Swapping side chains on a minibinder for a CARDB domain protein

The target is a CARDB domain-containing protein from Methanocella paludicola, possibly just one domain of it: MPVSIKLTNMLLHVSLILSAVPPGPAVKAEIVDSGTDKDAYKVGDKATVRISIKNTGDRDITKVEVRAAIEKEFLGNFVKVMSDHIQVPIYRIRPGETETYKQTATIPNFPGKYRVGTRVIANGQEIGEFQKTIEVTR

The starting binder has 63 residues: QNPFNRDPEEFIRRAVQQHAPHIRRLLAQGHRFTPAQLAEIRRVAELGLDDPREALREVEAQQ

A model of the two together, with the target as the first chain:
């Protein structure tokens, strides 16, 4: 049997073994608190968004990201007016631990009904999302 | 970083710009705007940006 055939069969067998290895355990985490400090704001108010993440698994969470979207009600529909992808400055959540992210912003002079939406990603895995409707008046 | 807080004038400009395509989409679908909806469009157009002003003129020409 030629050496090239034996090597090819070995590489195929190793590839099948590697592809059969299950991925490592996915992170398990929960959003245990989320929202804003108020349901309604005046233009110029400070608003605080908070997200608390509990590691319910047995692996460290070492990277937390959010995909944020801001929508505004207009003509009977919510229109996406802003979105962003943010790496959150939480660098480790050990199993059983909870970490909280807060962000404070000044409410801009554009009154209306807003829907703030957030998808939370831990170690590349989406773990949850929330939405909050807020009112902004002059 | 929070998109609301970095540059509030830029946030308003980008947000207002997103209103014009929505108005035009409804016009293309044959939507008839109520007086309350027209007032809502006018309030956005009063923010002084060209795209919403142009969209309002298109609405008024077709209504």
């Amino acid at each position: 049997m030629p050496v090239s055939i034996k090597l090819t069969n070995m590489l195929l067998h190793v590839s099948l073994i590697l592809s059969a290895v299950p991925p490592g355990p996915a992170v398990k985490a929960e959003i245990v608190d989320s929202g804003t400090d108020k349901d309604a704001y005046k233009v110029g108010d400070k608003a605080t968004v908070r997200i608390s993440i509990k590691n319910t698994g047995d692996r460290d969470i070492t990277k937390v990201e959010v995909r944020a979207a801001i929508e505004k009600e207009f003509l009977g529909n919510f229109v996406k007016v802003m979105s962003d992808h943010i790496q959150v400055p939480i660098y480790r959540i050990r199993p059983g631990e909870t970490e909280t992210y807060k962000q404070t912003a000044t409410i801009p002079n554009f009154p209306g009904k807003y829907r703030v939406g957030t998808r939370v990603i831990a170690n590349g895995q989406e773990i949850g999302e929330f939405q909050k409707t807020i009112e902004v008046t002059r | 970083q929070n998109p609301f807080n970095r540059d509030p004038e830029e946030f308003i400009r980008r947000a207002v710009q997103q209103h014009a395509p929505h108005i035009r989409r409804l016009l293309a679908q044959g939507h008839r705007f109520t007086p309350a909806q027209l007032a809502e469009i006018r309030r956005v157009a009063e923010l002084g940006l060209d795209d919403p002003r142009e969209a309002l003129r298109e609405v008024e020409a077709q209504q």

The site is a largely hydrophobic surface of strands and loops. The binder's N-terminal loop lies by target I70, M82, Q103 and A105. Its first helix crosses V81, P108 and F110, and both its first and second helices meet F74 and L75. Every structure and outcome here is computed, with nothing measured in a laboratory.

Q: Binder V16, in the first helix, touches target F110. What does V16L do?

A: It is predicted to be very damaging, and no reliable bound arrangement emerges. The space beside F110 may suit only a compact side chain.

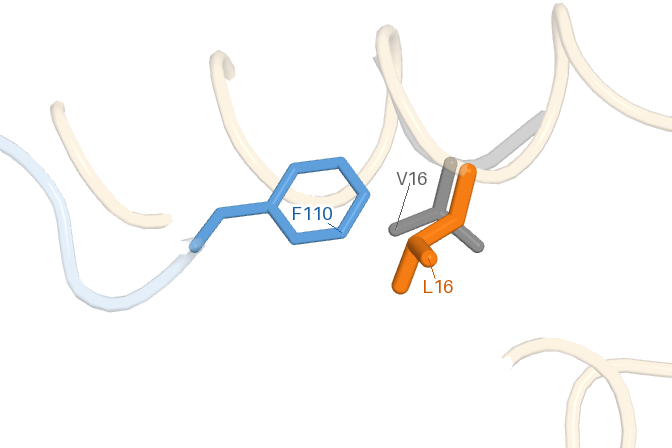
V16L beside target F110, with the old side chain gray, the new one orange and target residues blue. Here and below, any dashes link polar atoms that lie close in one sampled model; the text counts only contacts that most of the models share.

Q: The binder's loop residue F4 meets target I70 and P108, and A15 in the first helix meets V81 and F110. How does F4V with A15Y fare?

A: The modelled interface deteriorates sharply, leaving the binder's placement uncertain. Lost aromatic bulk at position 4 or crowding at 15 could be responsible.

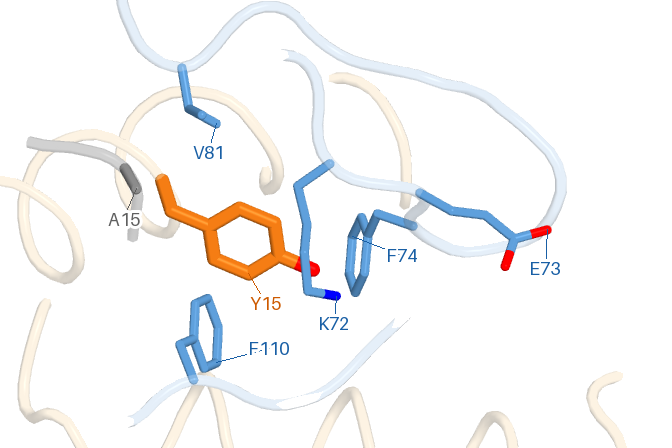
A15Y with target F74, V81 and F110.

Q: What if A15G alone removes the binder's methyl group from beside target V81 and F110?

A: Predicted binding weakens greatly, with no convincing complex. Glycine gives up a hydrophobic contact and probably destabilizes the helix too.

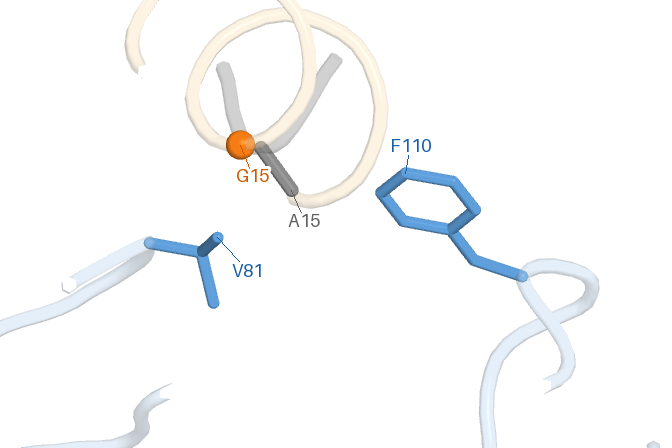
A15G near target V81 and F110.

Q: Binder P3 touches target M82. E40, in the second helix, lies against target F74 and L75 and hydrogen-bonds to the L75 backbone. What follows from P3L with E40I?

A: The pair is predicted to be severely damaging, and the binder finds no dependable position. Isoleucine cannot make that hydrogen bond, though P3L may contribute.

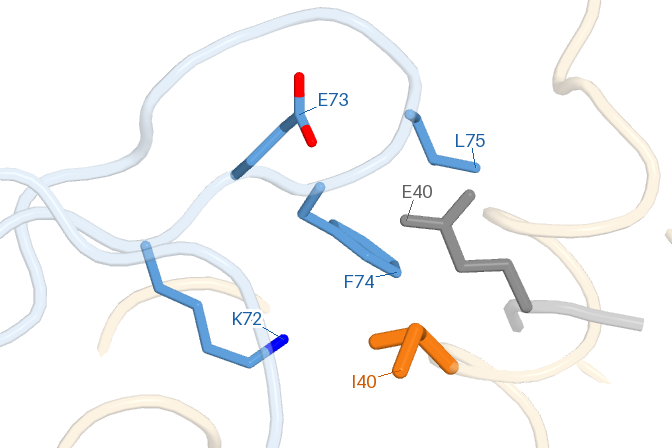
E40I, laid onto the earlier design's pose, with target F74 and L75.

Q: Suppose E40Y puts a ring by target F74 and L75, while R14E reverses a first-helix charge next to target M82?

A: The modelled interface deteriorates badly, and the docking becomes unreliable. Tyrosine may fit poorly where glutamate met the backbone, but the charge reversal could also matter.

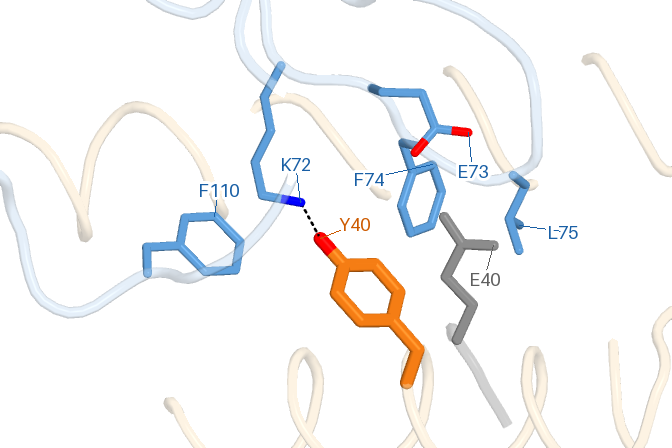
E40Y with target E73, F74 and L75.

Q: And P3Q with E40R, at the binder positions facing target M82 and F74/L75 respectively?

A: This candidate is predicted to weaken binding greatly, with no trustworthy placement. Arginine donates hydrogen bonds where glutamate accepts them, a plausible mismatch, although neither swap is isolated.

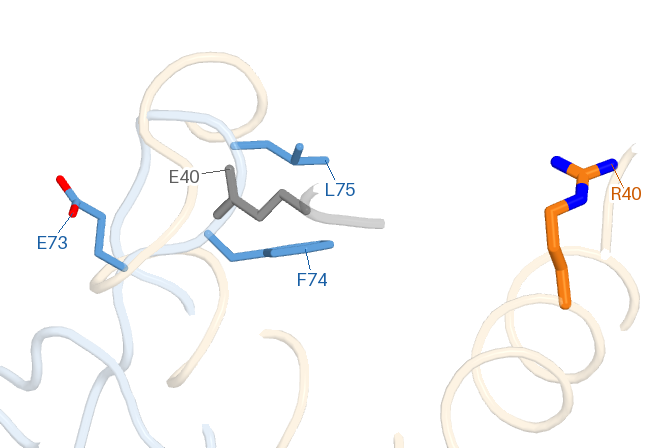
E40R, laid onto the earlier design's pose, with target E73, F74 and L75.

Q: In the binder's first helix, I12 touches target P108 and N109, and A15 touches V81 and F110. What about I12T with A15L?

A: The pair is predicted to be tolerated, about level with the start, and is not kept. T12 only grazes its partners, while L15 retains V81 and F110 and adds target Y114. A loss may offset a gain; either way, position 15 can hold more than alanine here.

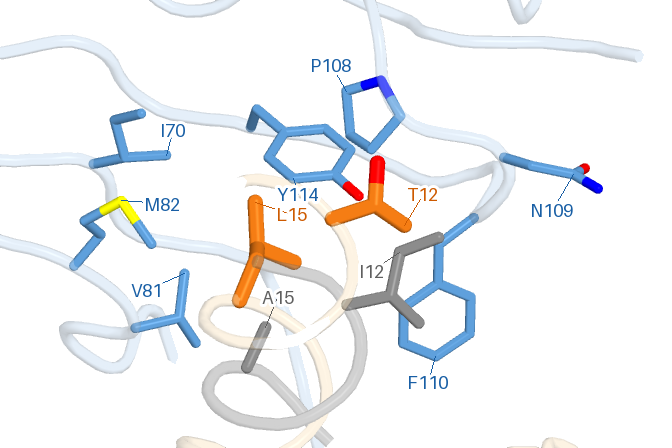
A15L and I12T with target V81, P108, N109, F110 and Y114.

Q: Binder L26 and I41 touch target L75 from different helices. How does L26F with I41A turn out?

A: A large deterioration of the modelled interface follows, with no credible bound structure. Enlarging one side chain while shrinking the other may distort the cradle for L75 or the binder's own core.

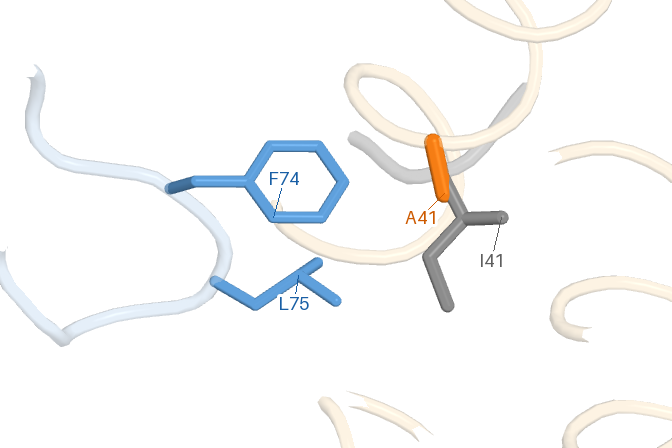
I41A beside target F74 and L75.

Q: E40D keeps the binder's charge beside target F74 and L75 but shortens the side chain. What happens?

A: Even this swap is predicted to be very damaging, and the complex is left undefined. Glutamate probably needs both its carboxylate and its length to reach the L75 backbone, which would fit every replacement tried here.

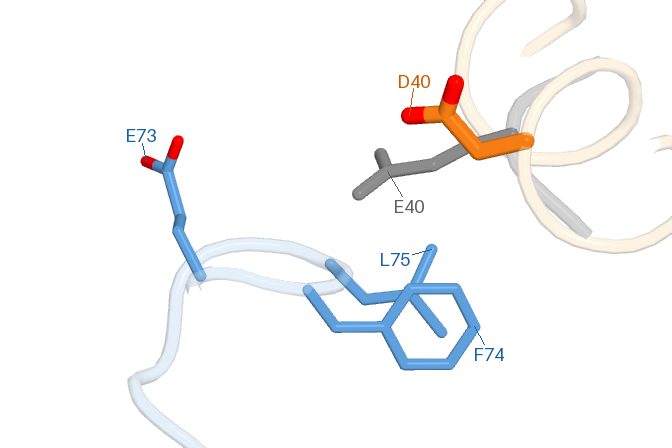
E40D with target E73, F74 and L75.

Q: What comes of F4A, which removes the binder ring that touches target I70 and P108?

A: It is predicted to weaken binding. A4 meets target M82 instead, and the loop shifts: binder N2 and N5 leave Q103 and A105 and hydrogen-bond to target D84. The ring likely anchors the loop in a way these polar contacts cannot replace.

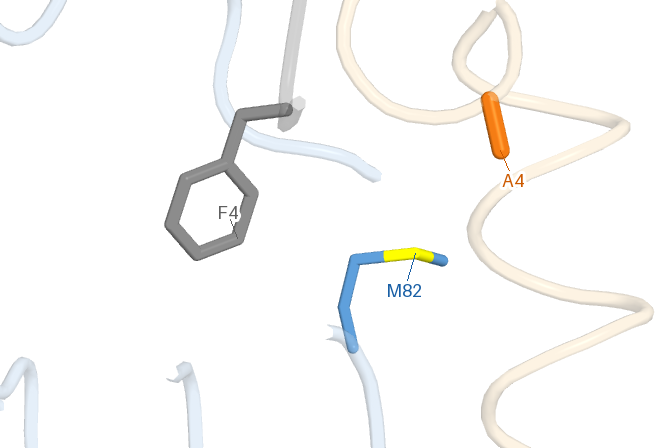
F4A near target M82, with the old binder laid onto the new pose.

Q: In the same binder loop, P3 touches target M82 and N5 touches A105. What do P3I and N5T do together?

A: The modelled interface improves, making this the best design so far. I3 retains M82, and T5 touches target Q103 as well as A105. Both are beta-branched and may favor an extended loop along the target's strands, but their shares cannot be separated.

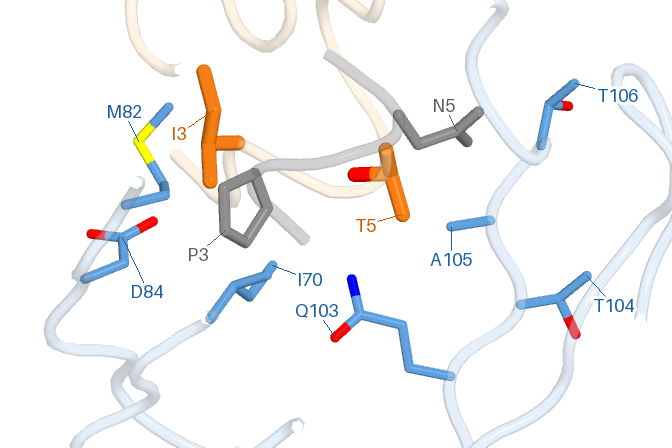
N5T and P3I with target M82, Q103 and A105.

Q: Binder I12 now touches target P108, N109 and F110. What is the effect of I12V?

A: The swap is predicted to be advantageous and joins I3 and T5. V12 keeps P108 and F110 but lets go of N109. A smaller, still nonpolar side chain may seat the helix better, though the contacts offer no clear explanation.

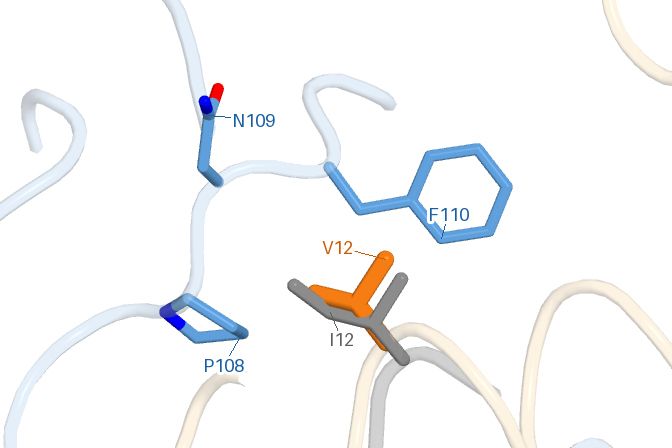
I12V with target P108, N109 and F110.

Q: Binder A15 faces target V81 and F110, while H19, a turn along, touches F74 and F110 and hydrogen-bonds to K72. What about A15W with H19Q?

A: Against the best design so far, predicted binding weakens drastically, and no clear docking survives. Position 15 may have room for leucine but not a large ring; losing the histidine could also hurt.

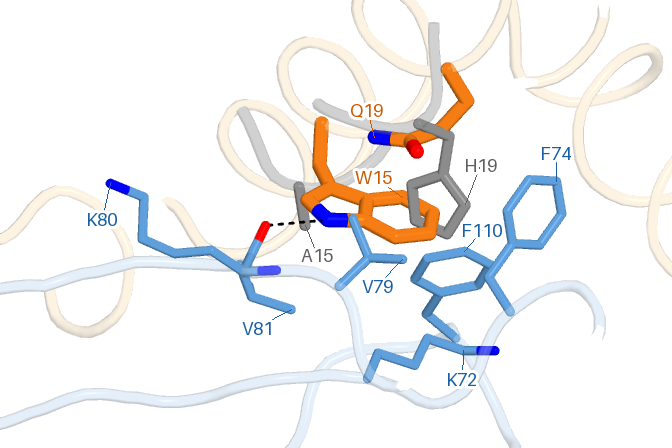
A15W and H19Q with target K72, F74, V81 and F110.

Q: H19F replaces that partner of target K72, and H22F replaces a first-helix histidine touching target F74 and V79. How does this pair fare?

A: The modelled interface deteriorates, so both are dropped. F19 adds target V79 and V81, and F22 adds L75 and N77, yet neither ring can make a conventional hydrogen bond. Purely nonpolar rings may suit the surroundings of K72 and N77 poorly.

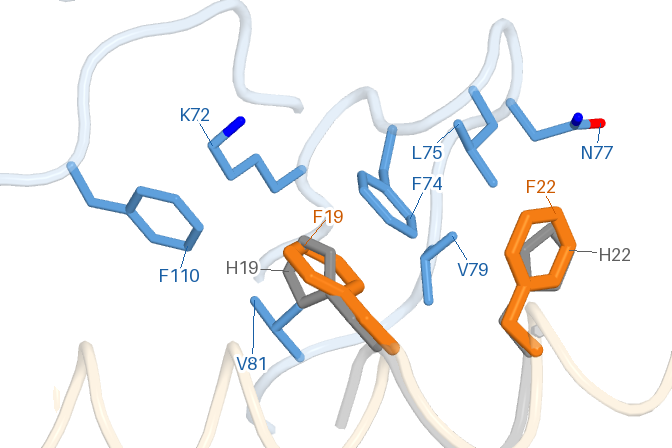
H19F and H22F with target K72, F74, N77, V79 and F110.

Q: Binder R6, in the loop, has no lasting target contact, and H22 touches target F74 and V79. What results from R6M with H22Y?

A: The pair is predicted to strengthen binding and is carried forward. M6 reaches target M82, while Y22 adds L75 and a hydrogen bond to N77. Tyrosine offers a polar tip that phenylalanine lacks, though M6 may share the credit. Binder H19 loses its bond to K72, so that bond seems dispensable.

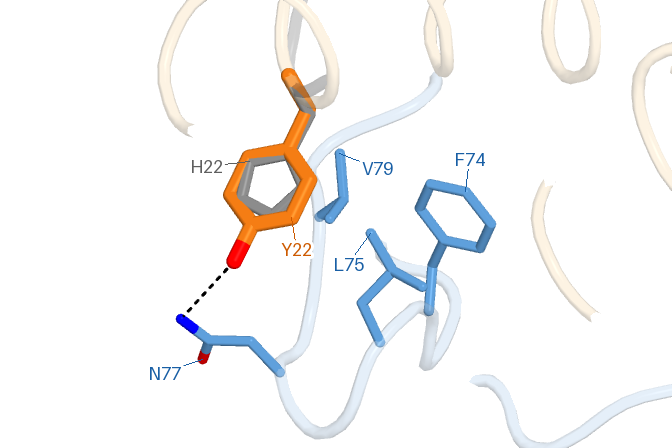
H22Y with target F74, L75, N77 and V79.

Q: With binder M6 against target M82 and V16 against F110, what do M6L and V16K do?

A: They are predicted to be highly damaging. Both keep their partners, and target F110 trades binder L47 for V44, so the contacts explain little. Lysine is the likelier cause, being charged and, like the earlier leucine at 16, larger than valine, but M6L is not tested alone.

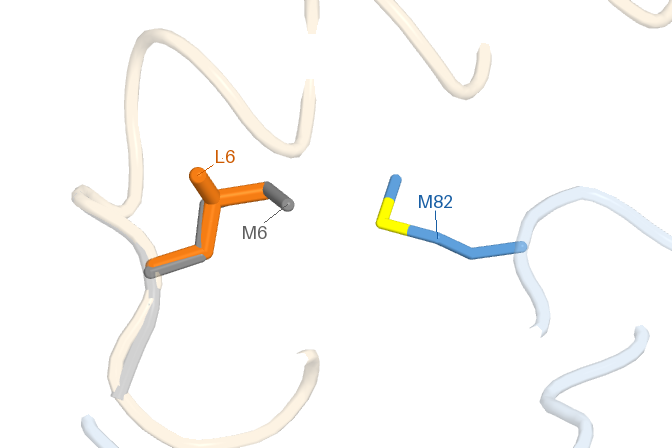
M6L beside target M82.

The best design overall carries P3I, N5T, R6M, I12V and H22Y, and its confidently modelled interface is far better than the starting one: QNIFTMDPEEFVRRAVQQHAPYIRRLLAQGHRFTPAQLAEIRRVAELGLDDPREALREVEAQQ

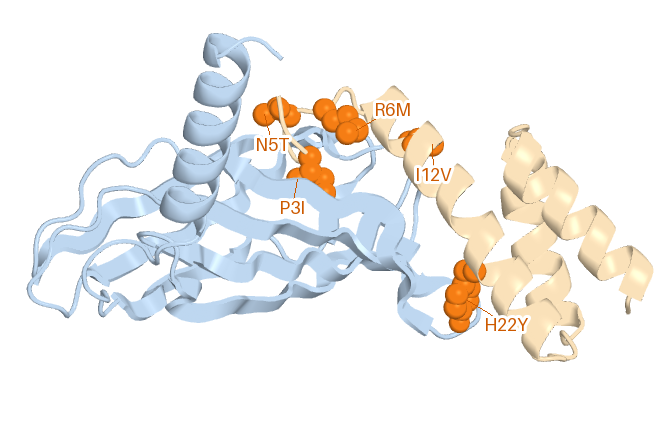
The whole final complex, with the target pale blue, the binder pale orange and side chains that differ from the start as orange spheres.

What does this target want? Along its strands, the predictions favor a largely hydrophobic binder loop. F4 supplies a ring that finally rests against target V49, A68, I86, Q103 and V116, flanked by beta-branched I3 and T5, with I3 and M6 against M82. Shrinking position 4 is disfavored.

Around target P108 and F110, the predictions favor compact nonpolar side chains: valine at binder positions 12 and 16, and alanine at 15, where leucine is tolerated alongside I12T. They argue against glycine at 15 and leucine at 16, and, from paired swaps only, against rings at 15 and lysine at 16.

At target F74 and L75, the predictions favor keeping the binder's H19, its hydrophobic I41, and especially E40, whose backbone hydrogen bond even aspartate does not appear to replace. At position 22 they favor tyrosine, whose ring covers the hydrophobic patch while its hydroxyl can reach target N77.